# Recognition of a RelE/ParE family toxin by a nanobody

Target, a type II toxin-antitoxin system RelE/ParE family toxin: MTWKVEYFKEAQDDLKKMDKSVKIRALKVIEKVSENPLPRVEGGYGKPLENYQYTKLSGYFKIRSGKFRIVYGLVRKEETMKIVVVAVRDDGTVYDIANKRINRE

Starting nanobody, numbered sequentially along the chain: QVQLVESGGGLVQPGGSLRLSCAASGFTFSHYHMAWFRQAPGKEREGVSWLSSDGSRATYVDSVKDRFTISRHNANNTVYLQMNMLKPEDTAIYYCAAGHWLGDDSGEIISAYWGQGTQVTVSS

In silico complex, binder last:
Amino acid sequence: MTWKVEYFKEAQDDLKKMDKSVKIRALKVIEKVSENPLPRVEGGYGKPLENYQYTKLSGYFKIRSGKFRIVYGLVRKEETMKIVVVAVRDDGTVYDIANKRINRE
Amino acid sequence: QVQLVESGGGLVQPGGSLRLSCAASGFTFSHYHMAWFRQAPGKEREGVSWLSSDGSRATYVDSVKDRFTISRHNANNTVYLQMNMLKPEDTAIYYCAAGHWLGDDSGEIISAYWGQGTQVTVSS
Repeated sequence: MTWKVEYFKEAQDDLKKMDKSVKIRALKVIEKVSENPLPRVEGGYGKPLENYQYTKLSGYFKIRSGKFRIVYGLVRKEETMKIVVVAVRDDGTVYDIANKRINRE
Repeated sequence: QVQLVESGGGLVQPGGSLRLSCAASGFTFSHYHMAWFRQAPGKEREGVSWLSSDGSRATYVDSVKDRFTISRHNANNTVYLQMNMLKPEDTAIYYCAAGHWLGDDSGEIISAYWGQGTQVTVSS
């Protein structure tokens, strides 16, 4: 039932910068969502993102849990969550960072 | 409900061999990296070996390299640790662990799930 979790290179770097205790908490949040990362309207935990101003994030999802802001995508055919950004409390910049990683790569 | 159940521990003479097994249930096994950790009396738990979810990348701590082999059979939801040329310093409780993070530079896994452990004792 849990989806496979893969990380953008930049998301791996996000996690490496965290203190061990913060990293553990971030990974537990991701693990919980991986139990069902589908959109909420399909019964999952996923909160969809929309295109907004200069960001093009439609089709991607956000996790807001405590201080964490995480952006992920889905590859439904492979049952895979792809983690794009892992951030601690910087609401405005997390979506710009995600947009840069998704739409430049 | 996630369960990881280790088996195959026991008492063995120095130079002997043991094969540990860890049976997993309650999650999609093929989506998780697997690892073995151990804890000797009075010491902190330490990583022993790590194996990627598809079985293609294995990492070992230097002290067990060339003596231990980690493997997995995703069809049976099982991870194994073949331990050869056992030494008294290998005496420990061995734990199976599963996670979706397999660290980049040391093969470290930060595990979401842990087993209860199986005792391995290497003594004359």

All structures and binding effects described here were computed with a model rather than measured.

## CDR1 and the far end of CDR3

The first mutant combined H31Q and I110F. The nanobody's His31 had hydrogen-bonded to the backbone of target Thr2 and Lys4 and lain against Trp3 and Lys4, while its Ile110 touched target Lys23, Ile24 and Leu27. The variant showed reduced predicted binding and could not be placed reliably, so neither substitution could be singled out.

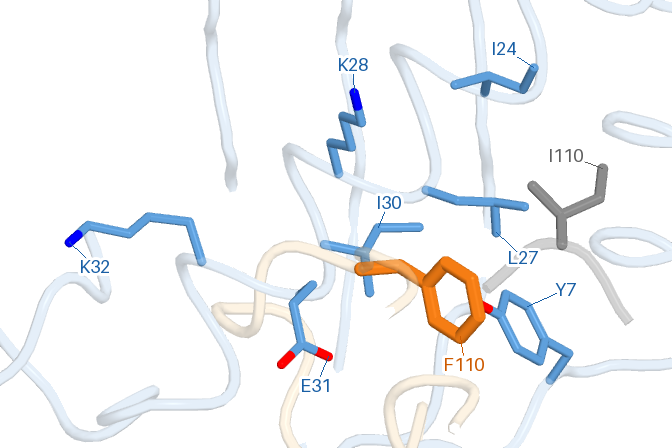
I110F overlaid on the earlier pose near target Ile24 and Leu27, with the old side chain gray, the new one orange and target residues blue. Each close-up shows one of several predicted models, with close polar atoms joined by dashes; some don't hold up in repeat predictions, and the text doesn't count them.

A112L enlarged a CDR3 alanine that touched only target Glu31. The prediction classed it as strongly affinity-enhancing, and it became the working design. Leu112 reached Leu27 as well, probably burying more nonpolar surface on the target helix. The nanobody's Glu108 also gained a salt bridge to target Lys23, although its Thr28 lost a hydrogen bond.

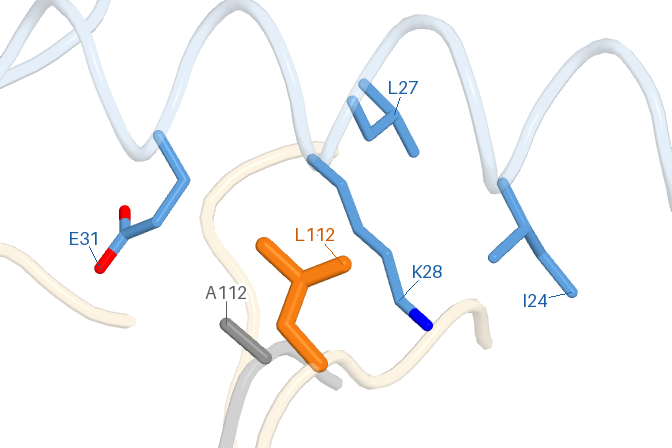
A112L beside target Leu27 and Glu31.

Y32F and D104T altered a tyrosine hydrogen-bonded to target Thr2 and Glu31 and an aspartate salt-bridged to target Lys16. This mutant was predicted to be a worse binder. Phe32 still touched Glu31 but had no hydroxyl for either bond, and Thr104 offered Lys16 only an uncharged hydrogen bond. Either loss could have been responsible.

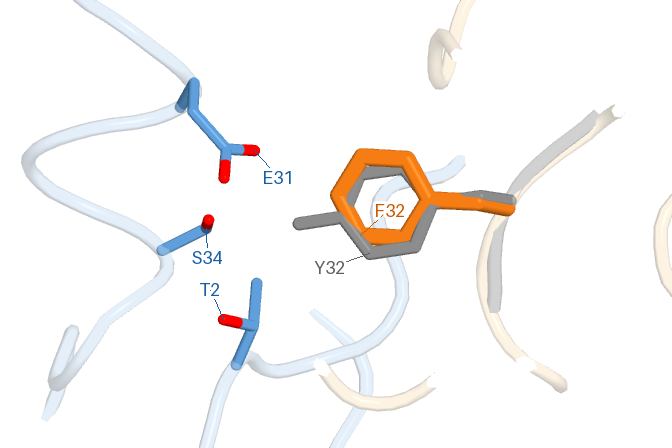
Y32F with target Thr2, Glu31 and Ser34.

D105E lengthened a residue with no lasting target contact, and L112I reshaped the leucine resting on target Leu27 and Glu31. The modelled interface was about as good as that of the working design, which was retained. Glu105 stayed free, while Ile112 exchanged Leu27 for Lys28, suggesting that either aliphatic shape could serve.

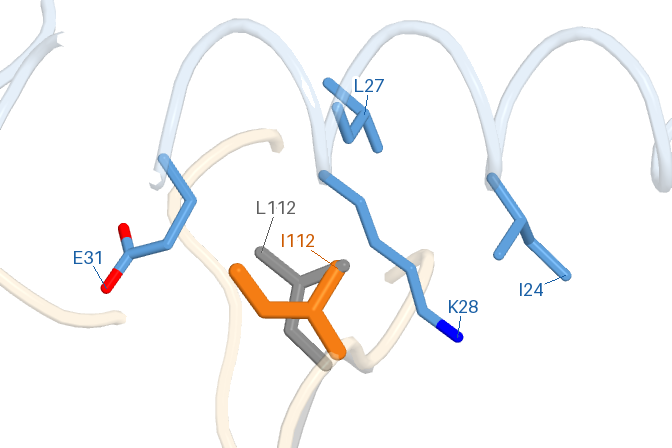
L112I among target Leu27, Lys28 and Glu31.

L112Y and Y113T replaced the same leucine and the neighboring tyrosine, which hydrogen-bonded to target Glu31. Predicted affinity sank far below that of the working design, and no dependable pose emerged. Crowding at 112 and loss of reach at 113 were both plausible causes.

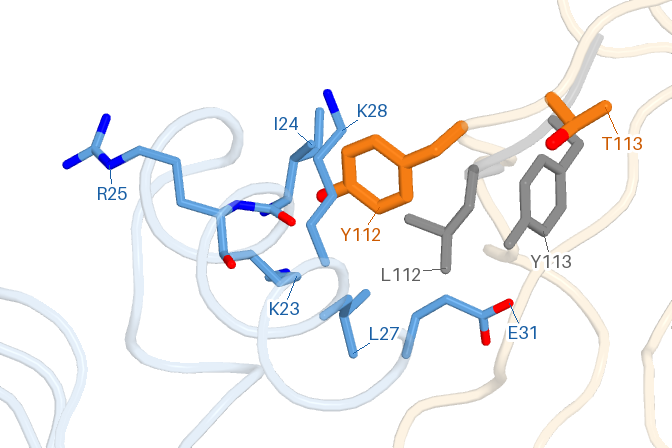
L112Y and Y113T overlaid on the earlier pose near target Leu27, Lys28 and Glu31.

I110D introduced a charge where isoleucine now touched target Lys20 and Leu27. The variant showed greatly reduced binding in the model, with no settled pose. Despite the nearby lysines, a carboxylate was probably too costly to strip of water against Leu27.

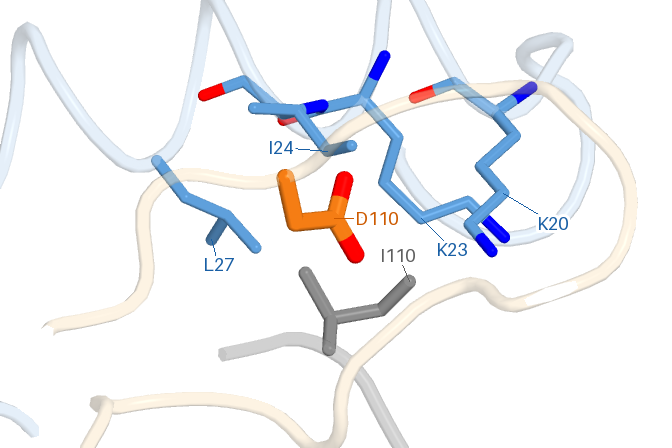
I110D overlaid on the earlier pose near target Lys20, Lys23 and Leu27.

## The center of CDR3 and its neighbors

H100N was paired with G103F. The nanobody's Gly103 had no steady partner, but its His100 lay against target Val5, Leu27, Ile30 and Glu31 and hydrogen-bonded to Tyr7 and the Leu27 backbone. The pair was predicted to be strongly affinity-reducing, and its placement was uncertain. Asparagine may have underfilled the histidine's site, though phenylalanine could also have disturbed the loop.

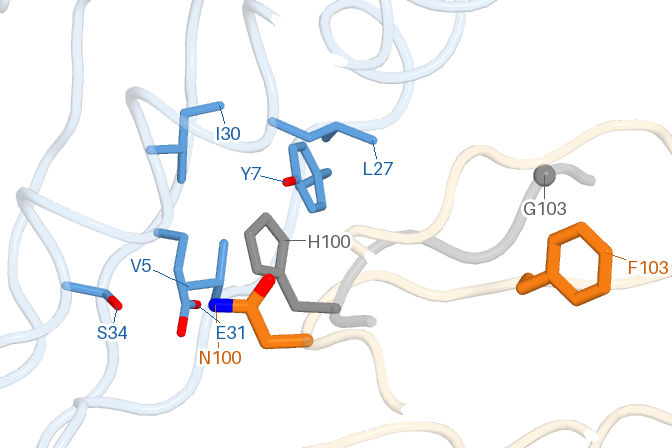
H100N and G103F overlaid on the earlier pose near target Val5, Tyr7 and Leu27.

H100L replaced that well-connected histidine while L112I again altered the leucine on target Leu27 and Glu31. The model marked this mutant as a worse binder. Leu100 touched Glu31 and bonded to Tyr7 through its own backbone, Ile112 touched only Lys28, and the nanobody's Tyr32 lost its bond to target Thr2. Since L112I had been tolerated earlier, losing the polar side chain at 100 was the likelier cause.

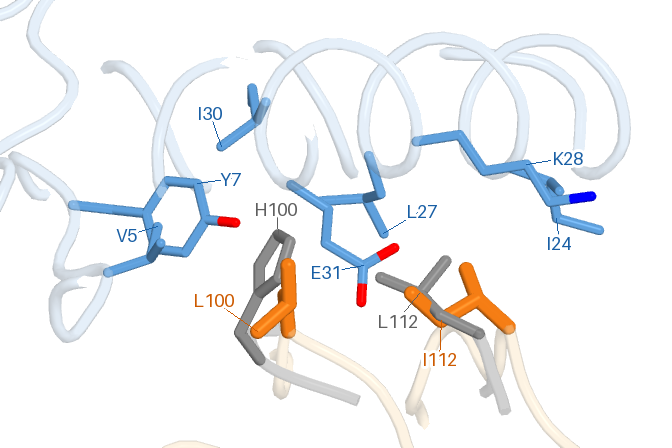
H100L and L112I with target Tyr7, Lys28 and Glu31.

L112T alone put a small polar residue in place of the leucine covering target Leu27 and Glu31. The computed interface was far poorer than the working design's, with no trustworthy pose. Because the smaller alanine had supported a pose, the hydroxyl or the branching near the backbone probably mattered as well as size.

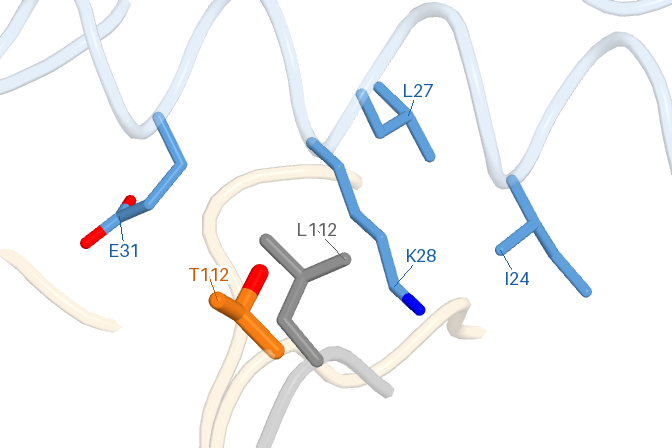
L112T near target Ile24, Leu27 and Glu31.

G103L and S111A changed two CDR3 residues that lacked steady target contacts. Predicted affinity rose, and this mutant became the working design. Leu103 lay against target Lys16, with which the nanobody's Asp105 now formed a salt bridge, while Ala111 remained free. Leucine covering the lysine's hydrocarbon stem was a plausible explanation, although the substitutions were not separated.

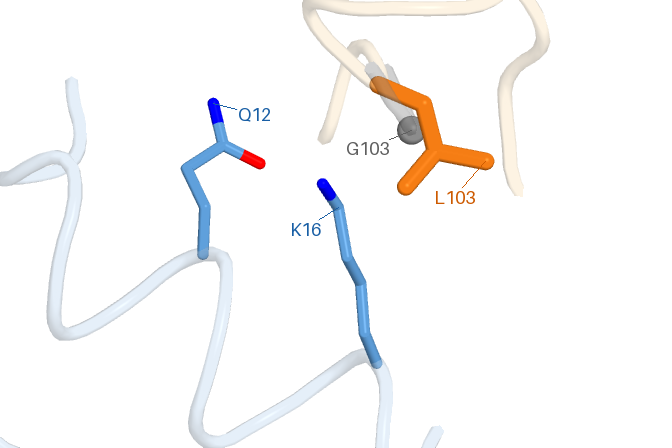
G103L with target Gln12 and Lys16.

H100R exchanged the histidine set among target Val5, Tyr7, Leu27, Ile30 and Glu31. The variant showed essentially unchanged predicted binding and was not adopted. Arg100 formed a salt bridge with Glu31 and hydrogen bonds to Thr2, Ser34 and the Trp3 backbone. These gains may have been offset by lost contact with Leu27 and Ile30 and by loss of the nanobody's Asp105 salt bridge.

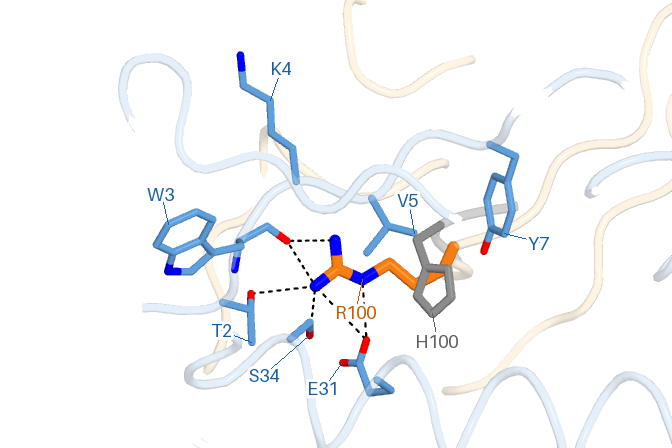
H100R with target Thr2, Trp3, Glu31 and Ser34.

## Contacts near the target's N-terminus

H31K replaced the CDR1 histidine that bonded to the backbone of target Thr2 and Lys4 and leaned on Trp3. It was classed as strongly affinity-reducing in the model, which found no convincing pose. A flexible cation beside Lys4 probably could not reproduce the compact ring's packing and hydrogen bonds.

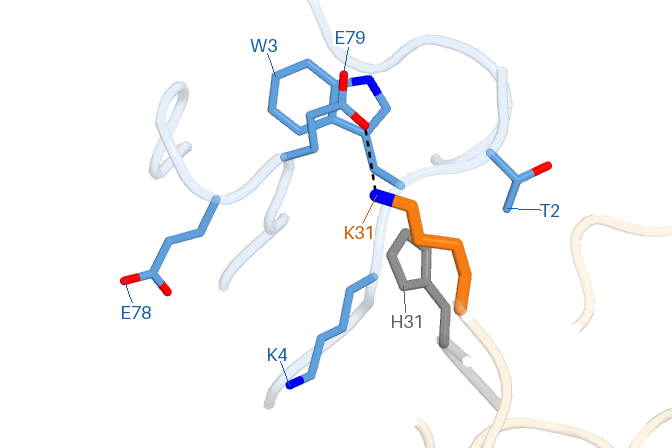
H31K near target Thr2, Trp3 and Lys4.

H100R returned with D104L, replacing the histidine between target Val5 and Leu27 and an aspartate that by now only grazed target Lys9 and Gln12. The mutant was predicted to be a better binder and became the working design. Arg100 made much the same polar network as before, and Leu104 found no steady partner. Since H100R alone had been neutral, D104L evidently contributed, but the contacts did not explain how.

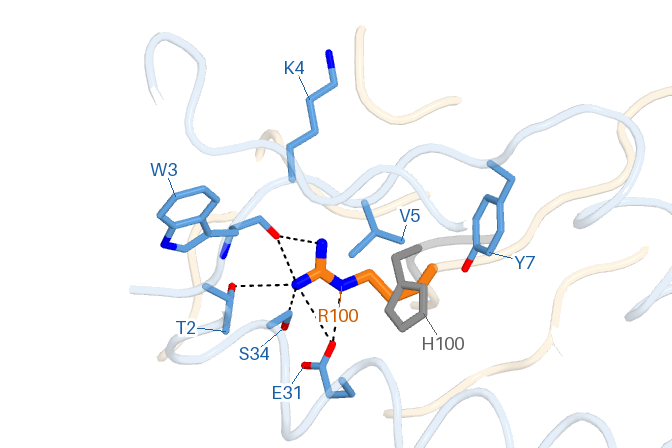
H100R with target Thr2, Val5, Glu31 and Ser34.

## CDR3 across the target helices

S52N, W101F, S106R and I110V came together. Neither serine had a steady target contact. The nanobody's Trp101 spanned target Tyr7, Leu15, Lys16, Lys23 and Leu27 and hydrogen-bonded to Gln12, while its Ile110 touched target Lys23, Ile24 and Leu27. The modelled interface improved, and all four were carried forward. Phe101 rested on Tyr7, Gln12, Leu15 and Leu27, Val110 kept the isoleucine's partners, Arg106 brushed Lys16, and Asn52 stayed free. The smaller hydrophobic residues may have fitted more easily, but no substitution was isolated.

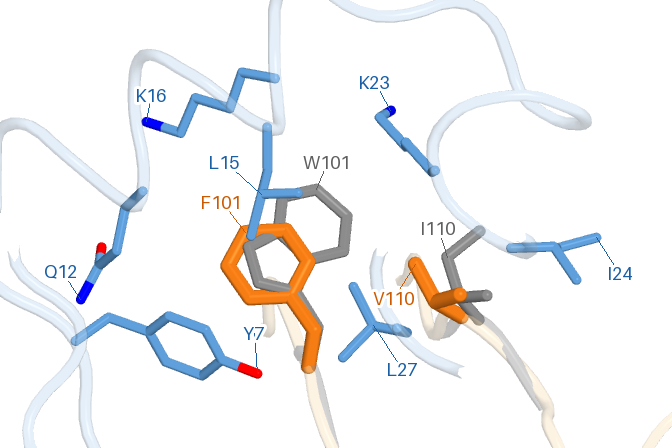
W101F and I110V with target Tyr7, Leu15, Ile24 and Leu27.

T28M, F101S, E108Y and V110E altered a threonine skimming target Met1 and Thr2, the phenylalanine and valine flanking target Leu27, and the glutamate paired with target Lys23. Predicted affinity fell far below the working design's, without a reliable pose. Losing two hydrophobic anchors and a salt bridge together was probably too much.

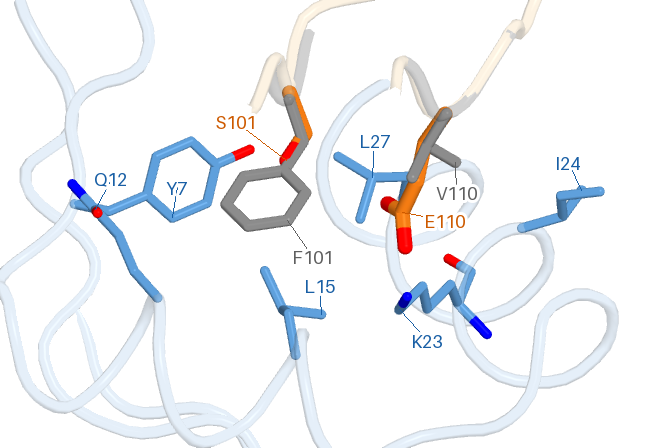
F101S and V110E overlaid on the earlier pose near target Tyr7, Leu15 and Leu27.

V110Q and L112Q placed amides where two aliphatic residues covered target Lys23, Ile24, Leu27, Lys28 and Glu31. The variant showed sharply reduced predicted binding and an uncertain placement. As with Asp110 and Thr112, polar groups appeared ill-suited to the surface around Leu27.

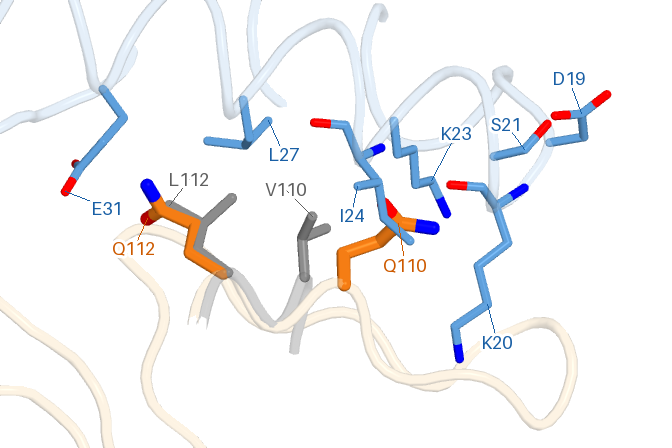
L112Q and V110Q overlaid on the earlier pose near target Lys23, Ile24 and Leu27.

F101L, A111F, L112F and Y113H changed the ring against target Tyr7 and Leu15, a free alanine, the leucine on target Leu27 and the tyrosine bonded to target Glu31. The prediction was strongly affinity-reducing, and no credible pose resulted. The set remained largely hydrophobic, suggesting that shape also mattered, though no single cause could be identified.

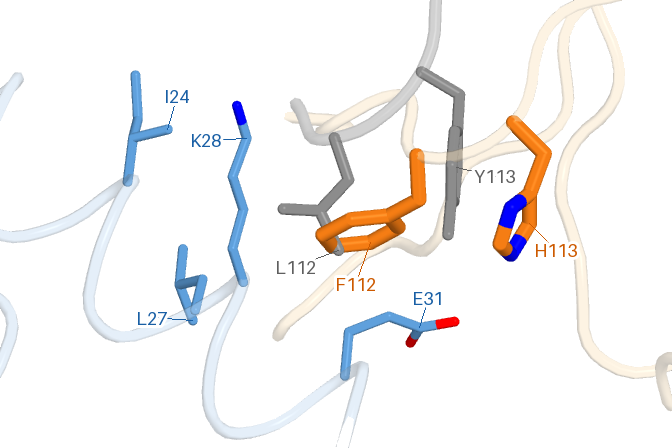
L112F and Y113H near target Leu27, Lys28 and Glu31.

R100P, F101D, L103Y and R106F replaced the arginine paired with target Glu31, the phenylalanine against target Tyr7 and Leu15, and two residues near target Lys16. This mutant was predicted to be a far worse binder. The pose shifted: Pro100 touched only Leu27, Tyr103 grazed Gln12, Asp101 and Phe106 had no steady partners, and the nanobody's Val110 left target Lys23 and Ile24. Removing the polar network and the aromatic anchor probably dislodged the loop.

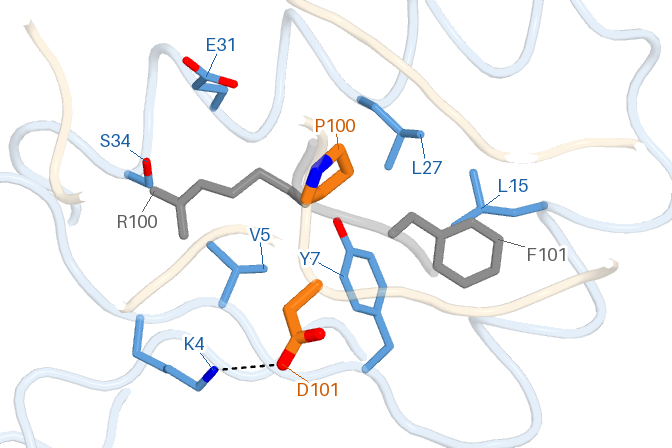
R100P and F101D with target Tyr7, Leu15, Leu27 and Glu31.

## What the target asked of a binder

The best design carried S52N, H100R, W101F, G103L, D104L, S106R, I110V, S111A and A112L. It had a confidently modelled interface and was predicted to bind far better than the starting nanobody.

Final sequence: QVQLVESGGGLVQPGGSLRLSCAASGFTFSHYHMAWFRQAPGKEREGVSWLNSDGSRATYVDSVKDRFTISRHNANNTVYLQMNMLKPEDTAIYYCAAGRFLLLDRGEIVALYWGQGTQVTVSS

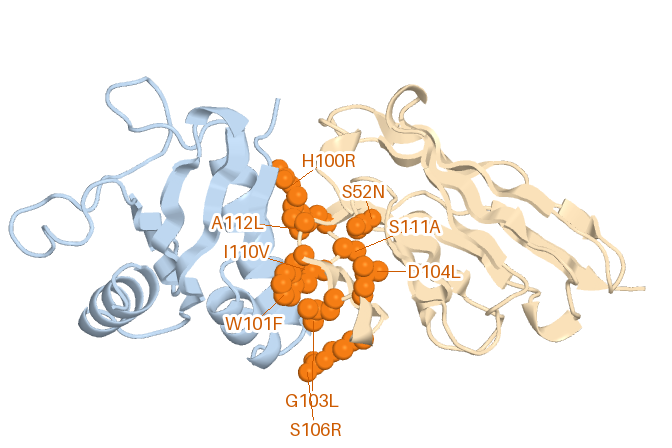
The final complex, with the target pale blue, the nanobody pale orange and substituted side chains as orange spheres.

The predictions favored hydrophobic cover for target Leu27 from three nanobody positions: an aromatic ring at 101 that also reached target Tyr7 and Leu15, valine or isoleucine at 110, and leucine or perhaps isoleucine at 112. Around this core they favored polar partners for target Glu31, namely Tyr32, Tyr113 and arginine or histidine at 100, with His31 retained against the target's N-terminal backbone. At the rim, the best design used Leu103 and Glu108 to engage target Lys16 and Lys23, respectively.

The clearest things to avoid were aspartate at 110, threonine at 112 and lysine at 31, each strongly disfavored on its own. Aromatic residues at 110 or 112 and polar residues at 101 also fared poorly in the predictions, though only in combination with other substitutions.